Designing a minibinder against Alba 2

The starting design is a 69-residue minibinder that lays two helices against the DNA/RNA-binding protein Alba 2 from Saccharolobus solfataricus.

Target sequence: MTEKLNEIVVRKTKNVEDHVLDVIVLFNQGIDEVILKGTGREISKAVDVYNSLKDRLGDGVQLVNVQTGSEVRDRRRISYILLRLKRVY

Starting design: SDEELEELIDEIIDLLKAAPKFFKNLIKDFKDSKDDDKKAKIIEFAKEAIEALGLLLEEFIEYLEENDQ

The binder's first helix follows the target helix that spans Ile43 to Asp55, with binder Leu15, Ala18 and Phe22 facing it. The second helix lies along the target's strands, reaching Leu63 to Gly69 and Arg77 to Ser79. All structures and binding changes described here are computational predictions, not experimental observations. Each step mutates the best design so far, called the parent.

1. The first mutation is Glu11→Ser. The glutamate rests against target Arg41 and Ser44 and hydrogen-bonds to Ser44 and the backbone of Ile43. With serine in its place, the target is predicted to find the binder a tighter partner. Ser11 touches only Arg41, but binder Asp10 and Asp14 gain salt bridges to that arginine, which may outweigh the lost hydrogen bonds. This variant becomes the parent.

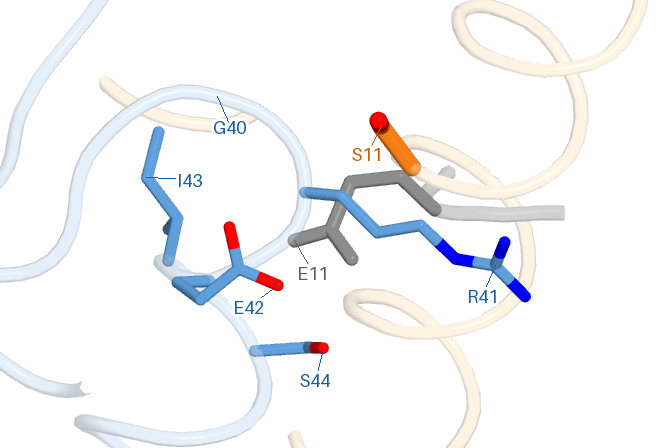
Glu11→Ser beside target Gly40 to Ser44, with the old side chain in gray, the new one in orange and target residues in blue. Here and below, any dashes link polar atoms that lie close in one sampled model; some don't hold up in repeat predictions, and the text doesn't count them.

2. Lys38→Gln changes a second-helix residue that only grazes target Gln62. Computationally, the variant binds comparably to the parent. Gln38 lightly brushes target Gln62 and Leu63, so the position is probably too peripheral for this exchange to matter. The parent is kept.

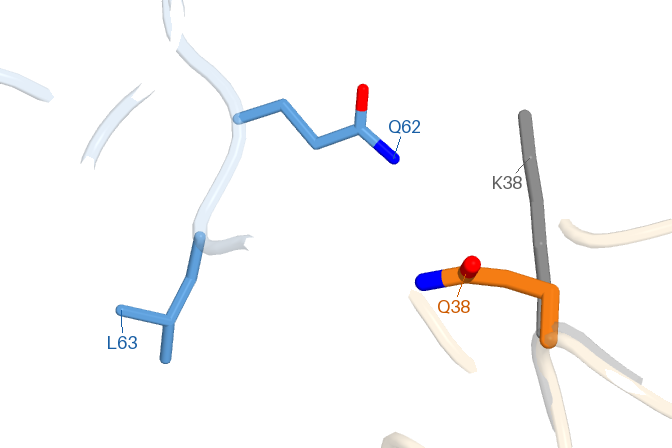
Lys38→Gln near target Gln62 and Leu63.

3. This step combines Leu55→Phe + Leu57→Ile + Glu59→Asp. Leu55 lies against target Thr68 and Gly69, Leu57 has no lasting contact, and Glu59 touches target Arg77 and hydrogen-bonds to Ser79. Next to the parent, the variant is predicted to bind about equally well. Phe55 extends to target Ser70, while Asp59 forms a salt bridge with Arg77 and holds the Ser79 side chain but loses its backbone. Gains and losses may cancel, and none of the mutations is retained.

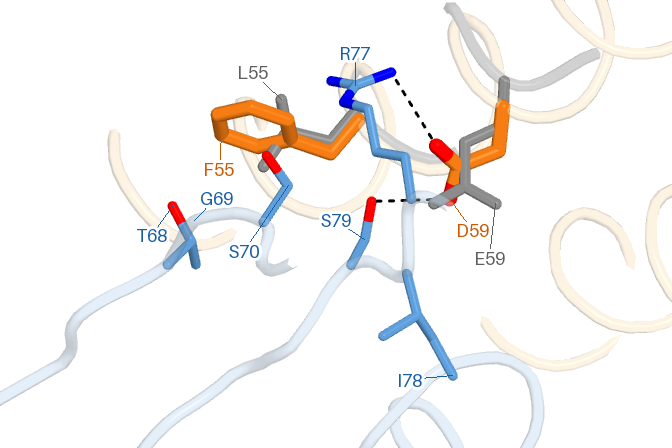
Leu55→Phe + Glu59→Asp with target Thr68 to Ser70 and Arg77 to Ser79.

4. Lys21→Thr replaces a lysine that leans on target Asn51 and forms a salt bridge with Asp55. If it is engineered into the binder, the target is expected to find an essentially unchanged partner. Thr21 keeps only the Asn51 contact, but a new salt bridge from binder Lys28 to target Asp59 may compensate. The lysine stays.

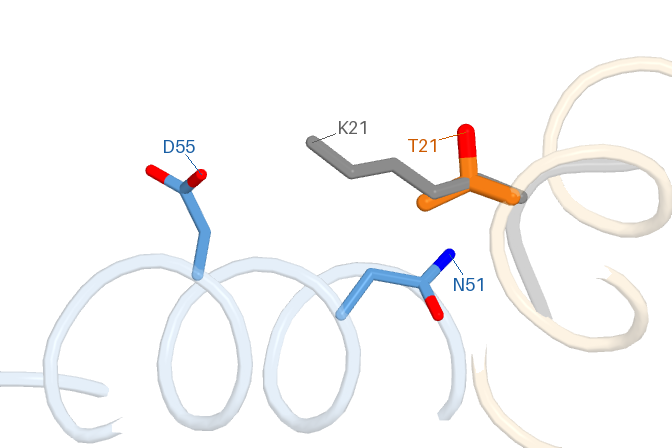
Lys21→Thr facing target Asn51 and Asp55.

5. Next comes Ala18→Val + Lys21→Phe + Glu62→Asp. Ala18 touches target Val47 and hydrogen-bonds through its backbone to Asn51, while Lys21 and Glu62 pair with target Asp55 and Arg77, respectively. Computed binding is comparable to the parent's. Val18 adds contacts with target Ser44 and Asp48, Phe21 loses the salt bridge and merely skims Asn51, and Asp62 keeps Arg77. The fuller contact at 18 may offset the loss at 21. The parent stands.

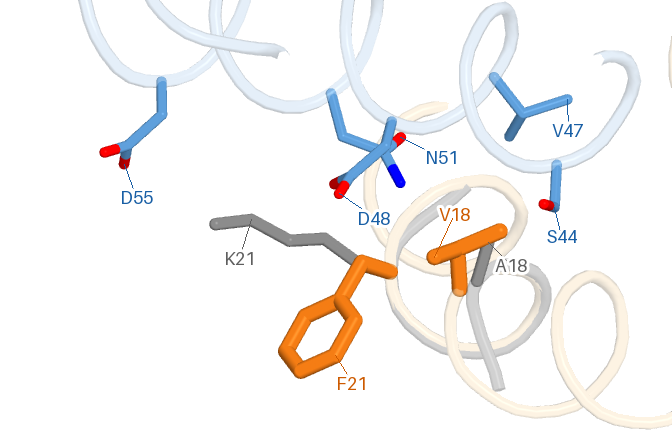
Ala18→Val + Lys21→Phe along target Ser44, Val47, Asp48, Asn51 and Asp55.

6. Lys21→Tyr changes only the lysine that meets target Asn51 and Asp55. Next to the parent, this variant is predicted to bind worse. Tyr21 still touches Asn51, but the Asp55 salt bridge goes, as does the one from binder Glu62 to target Arg77. Since threonine gives up Asp55 without a net penalty, that loss alone is an unlikely explanation, and the more distant one may contribute. The mutation is dropped.

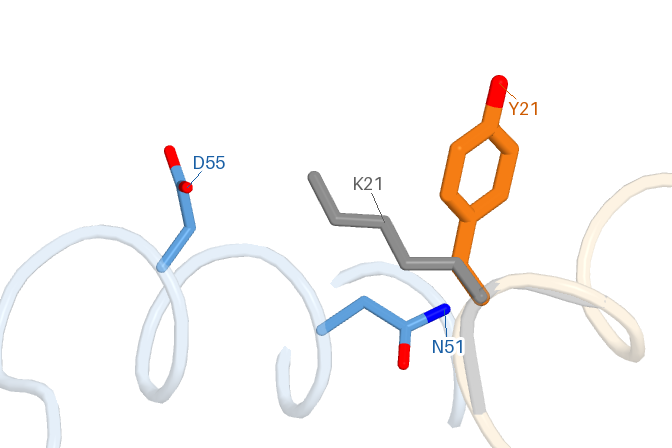
Lys21→Tyr facing target Asn51 and Asp55.

7. Phe22→Ser exchanges a ring that nestles among target Val47, Tyr50 and Leu63 for a small polar group. The target is predicted to find this binder a far looser partner. The complex cannot be modelled reliably, so no new contacts can be described. The ring probably anchors the binder by covering a hydrophobic patch where the target's helix meets its strands. Phe22 is kept.

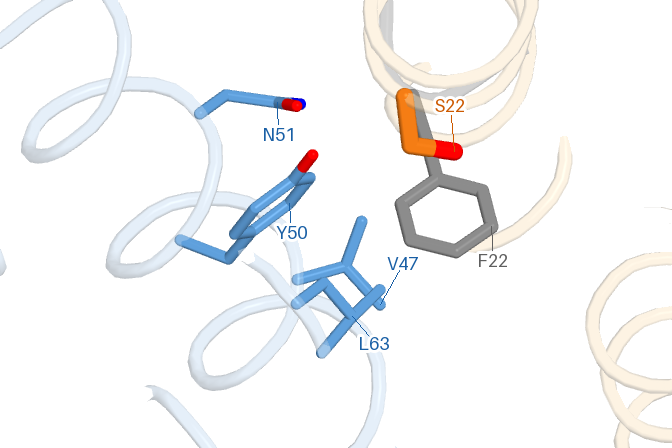
Phe22→Ser with target Val47, Tyr50, Asn51 and Leu63.

8. This step makes Ser11→Glu + Ala18→Ser + Asp32→Lys + Glu59→Asn. Ser11 touches target Arg41, Ala18 touches target Val47, Asp32 sits near the like-charged target Asp59, and binder Glu59 engages target Arg77 and Ser79. Computationally, the variant binds favorably compared with the parent. Ser18 adds hydrogen bonds to target Asp48 and the Ser44 backbone, and Lys32 turns a likely repulsion into a salt bridge. Glu11 meets target Gly40 and Arg41 without its original hydrogen bonds, and Asn59 still bonds to the Ser79 side chain. Positions 18 and 32 offer plausible explanations, though neither is tested alone. All four mutations are carried forward.

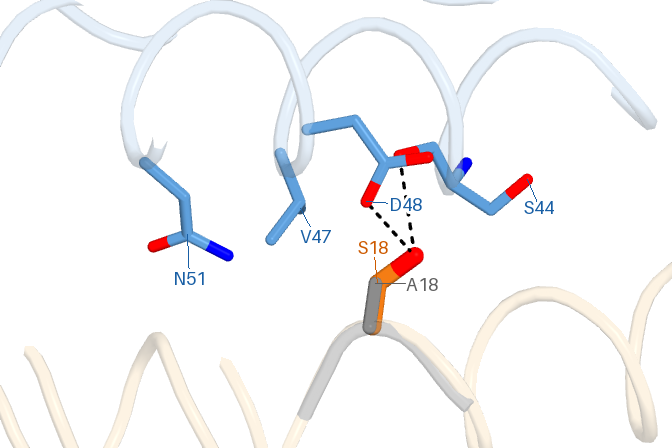
Ala18→Ser among target Ser44, Val47, Asp48 and Asn51.

9. Glu7→Trp + Glu48→Thr + Leu55→Tyr alters both helices. Glu7 forms a salt bridge with target Arg41, Glu48 touches target Val66, and Leu55 covers target Thr68, Gly69 and Ser79. The variant is predicted to bind worse than the parent. Trp7 touches Arg41 without pairing charges, Thr48 adds target Gln67 and Thr68, and Tyr55 trades Ser79 for Ser70. Binder Leu56 also leaves target Ile43. The lost salt bridge may contribute, but the effects cannot be separated, and the set is discarded.

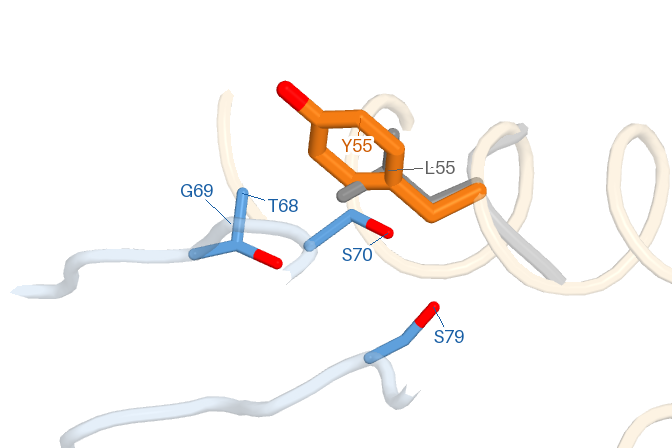
Leu55→Tyr near target Thr68, Gly69, Ser70 and Ser79.

10. Asn25→Tyr replaces a residue that hydrogen-bonds to target Asn51 and lies against Lys54. The target is expected to hold this partner about as tightly as before. Tyr25 spreads over target Asn51, Lys54 and Asp55 and hydrogen-bonds to Asp55 instead. One polar attachment apparently substitutes for another, and the parent is retained.

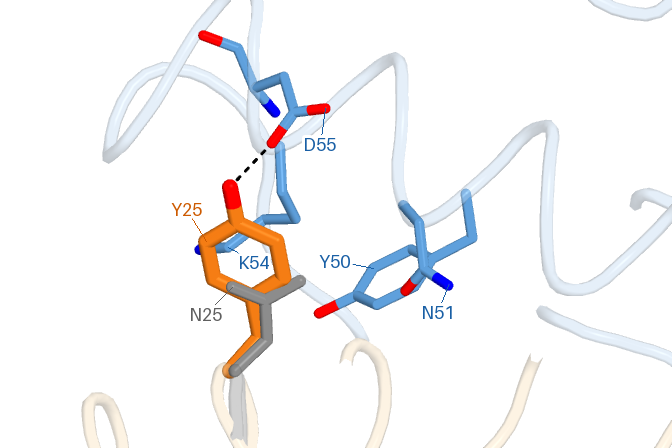
Asn25→Tyr with target Tyr50, Asn51, Lys54 and Asp55.

11. The next set is Glu11→Ser + Leu15→Glu + Asn59→Glu. Glu11 touches target Gly40 and Arg41, Leu15 rests on target Ile43 and Ser44, and Asn59 meets target Arg77 and Ser79. Computationally, the variant binds far less favorably than the parent. Ser11 stays on Arg41 and Glu59 regains the Ser79 backbone, but Glu15 makes only glancing contact. Because Ser11 and Glu59 both occur in an earlier parent, suspicion falls on Glu15, which puts a charge beside the target's hydrophobic Ile43 and Val47. Nothing is carried forward.

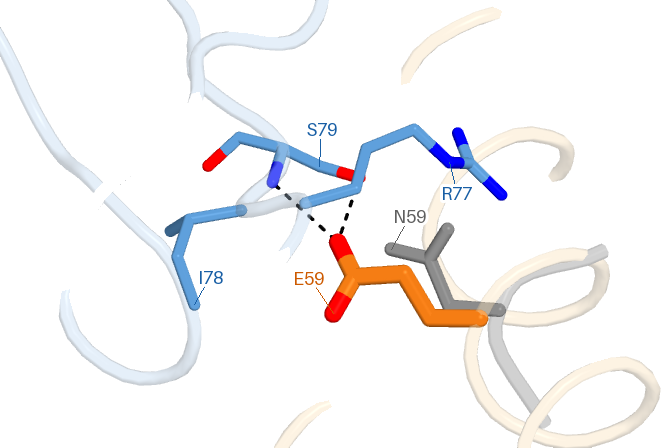
Asn59→Glu beside target Arg77, Ile78 and Ser79.

12. This step combines Glu7→Gln + Asn25→Gln + Phe45→Trp + Leu55→Thr. On the target, Glu7 pairs with Arg41, Asn25 meets Asn51 and Lys54, Phe45 lies along Leu63 to Val66, and Leu55 covers Thr68, Gly69 and Ser79. Next to the parent, the variant is predicted to bind far worse. Gln7 loses the salt bridge, Gln25 loses the Asn51 hydrogen bond, and Thr55 keeps only Ser79. Trp45 touches the same residues as before, so the contacts do not show whether its bulk matters. Several losses may add up, and the parent stays.

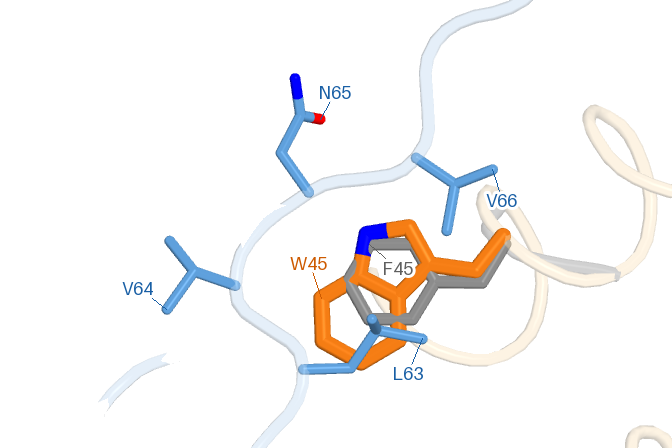
Phe45→Trp over target Leu63 to Val66.

13. Leu55→Met alone changes the side chain covering target Thr68, Gly69 and Ser79. The target is predicted to find it much the same partner. Met55 reaches the same residues, as might be expected of a flexible nonpolar chain of similar size. Leucine is kept.

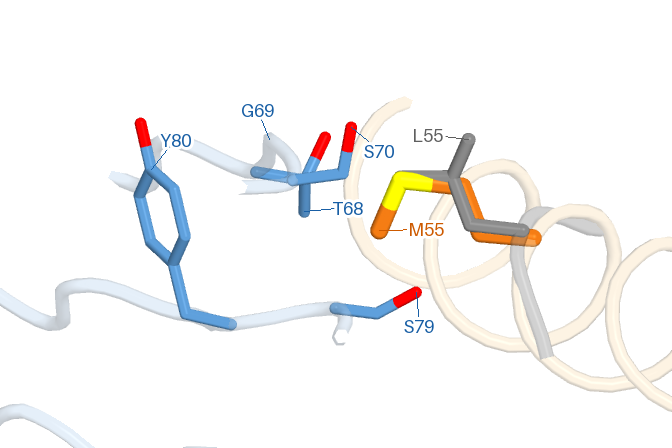
Leu55→Met with target Thr68 to Ser70, Ser79 and Tyr80.

14. Leu55→Gln offers a polar side chain to that same target patch. Computationally, it binds comparably to the parent. Gln55 leaves target Gly69, keeps Thr68 and gains a hydrogen bond to Ser79, suggesting that this site does not require a hydrophobic residue. The parent is unchanged.

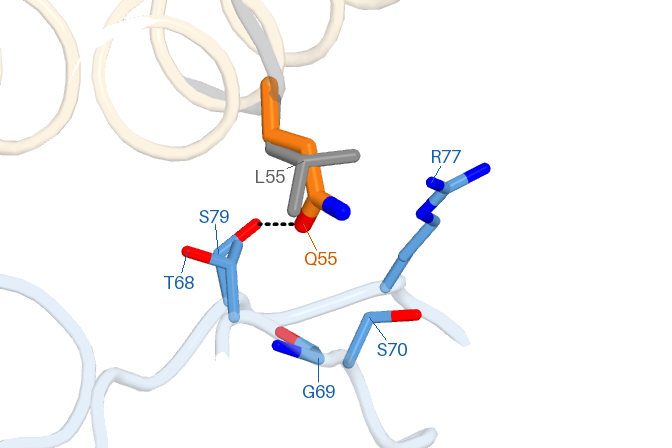
Leu55→Gln with target Thr68 to Ser70, Arg77 and Ser79.

15. Next is Asn25→Phe + Glu48→Gln + Asn59→Asp. Asn25 hydrogen-bonds to target Asn51, Glu48 touches target Val66, and Asn59 meets target Arg77 and Ser79. Beside the parent, this variant is predicted to bind worse. Phe25 loses the hydrogen bond and binder Asp10 releases target Arg41, yet Gln48 gains hydrogen bonds to target Thr68 and binder Asp59 pairs with Arg77. These mixed changes do not clearly explain the result. The set is dropped.

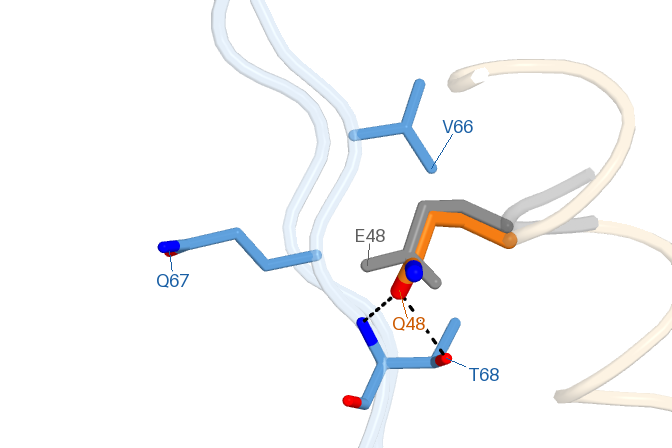
Glu48→Gln beside target Val66, Gln67 and Thr68.

16. This step makes Leu15→Phe + Ala52→Leu + Glu58→Asp. Leu15 rests on target Ile43 and Ser44, Ala52 scarcely reaches target Thr68, and Glu58 has no persistent contact. The target is predicted to find this binder a slightly tighter partner. Phe15 spans target Ile43 and Val47, Leu52 fits against target Ile43, Thr68 and Ile81, and Asp58 just brushes target Arg77. Fuller hydrophobic packing probably supplies the small gain, although no single mutation can be credited. The variant becomes the parent.

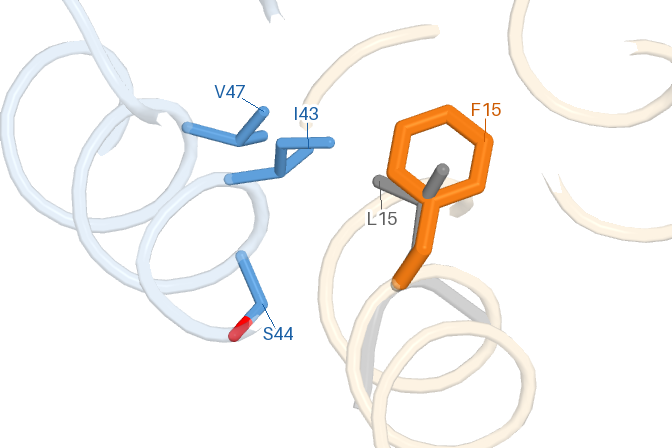
Leu15→Phe against target Ile43, Ser44 and Val47.

17. Phe15→Tyr + Glu48→Gln + Leu55→Asn + Asp58→Glu follows. On the target, Phe15 covers Ile43 and Val47, Glu48 touches Val66 and hydrogen-bonds to Thr68, Leu55 meets Gly69, and Asp58 grazes Arg77. Computed binding is comparable to the parent's. Tyr15, Gln48 and Glu58 reproduce their predecessors' contacts, while Asn55 sits only loosely against the strands. The interface appears largely preserved, and the parent is kept.

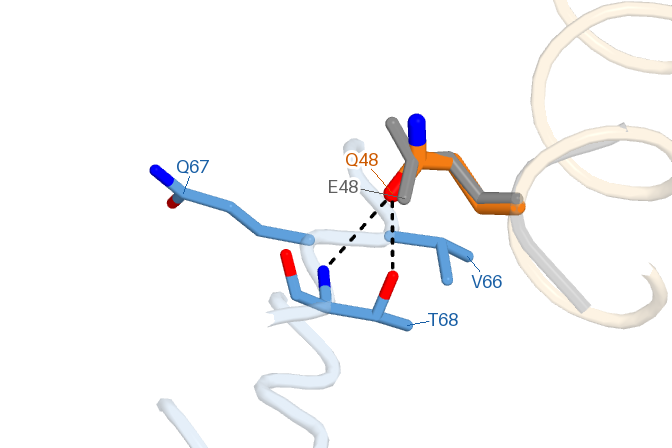
Glu48→Gln with target Val66, Gln67 and Thr68.

The best design overall comes from step 16. It differs from the start by Leu15→Phe + Ala18→Ser + Asp32→Lys + Ala52→Leu + Glu58→Asp + Glu59→Asn and is predicted to bind far better, with a confidently modelled interface.

Final design: SDEELEELIDEIIDFLKSAPKFFKNLIKDFKKSKDDDKKAKIIEFAKEAIELLGLLLDNFIEYLEENDQ

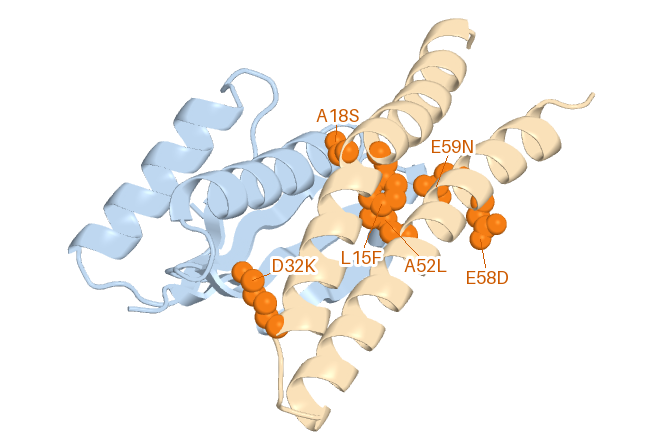
The final complex, with the target in pale blue, the binder in pale orange and side chains that differ from the start as orange spheres.

Against this target, the predictions favor a hydrophobic center. Binder Phe22, set against target Val47, Tyr50 and Leu63, has the clearest individual support. Around it, the favored design has an aromatic ring at 15 and leucine at 52 covering target Ile43, and phenylalanine at 45 along target Leu63 to Val66, though these positions are varied only in combinations.

Around that center, the predictions favor matched polar groups: serine at 18 for target Asp48, lysine at 32 for target Asp59, a hydrogen-bonding residue at 59 for target Ser79, and acidic residues near target Arg41 and Arg77. Binder position 55 accepts polar and nonpolar side chains, and extra contacts at 25 need not help. The changes to avoid are a small polar residue at 22, tyrosine at 21 and, most likely, a negative charge at 15.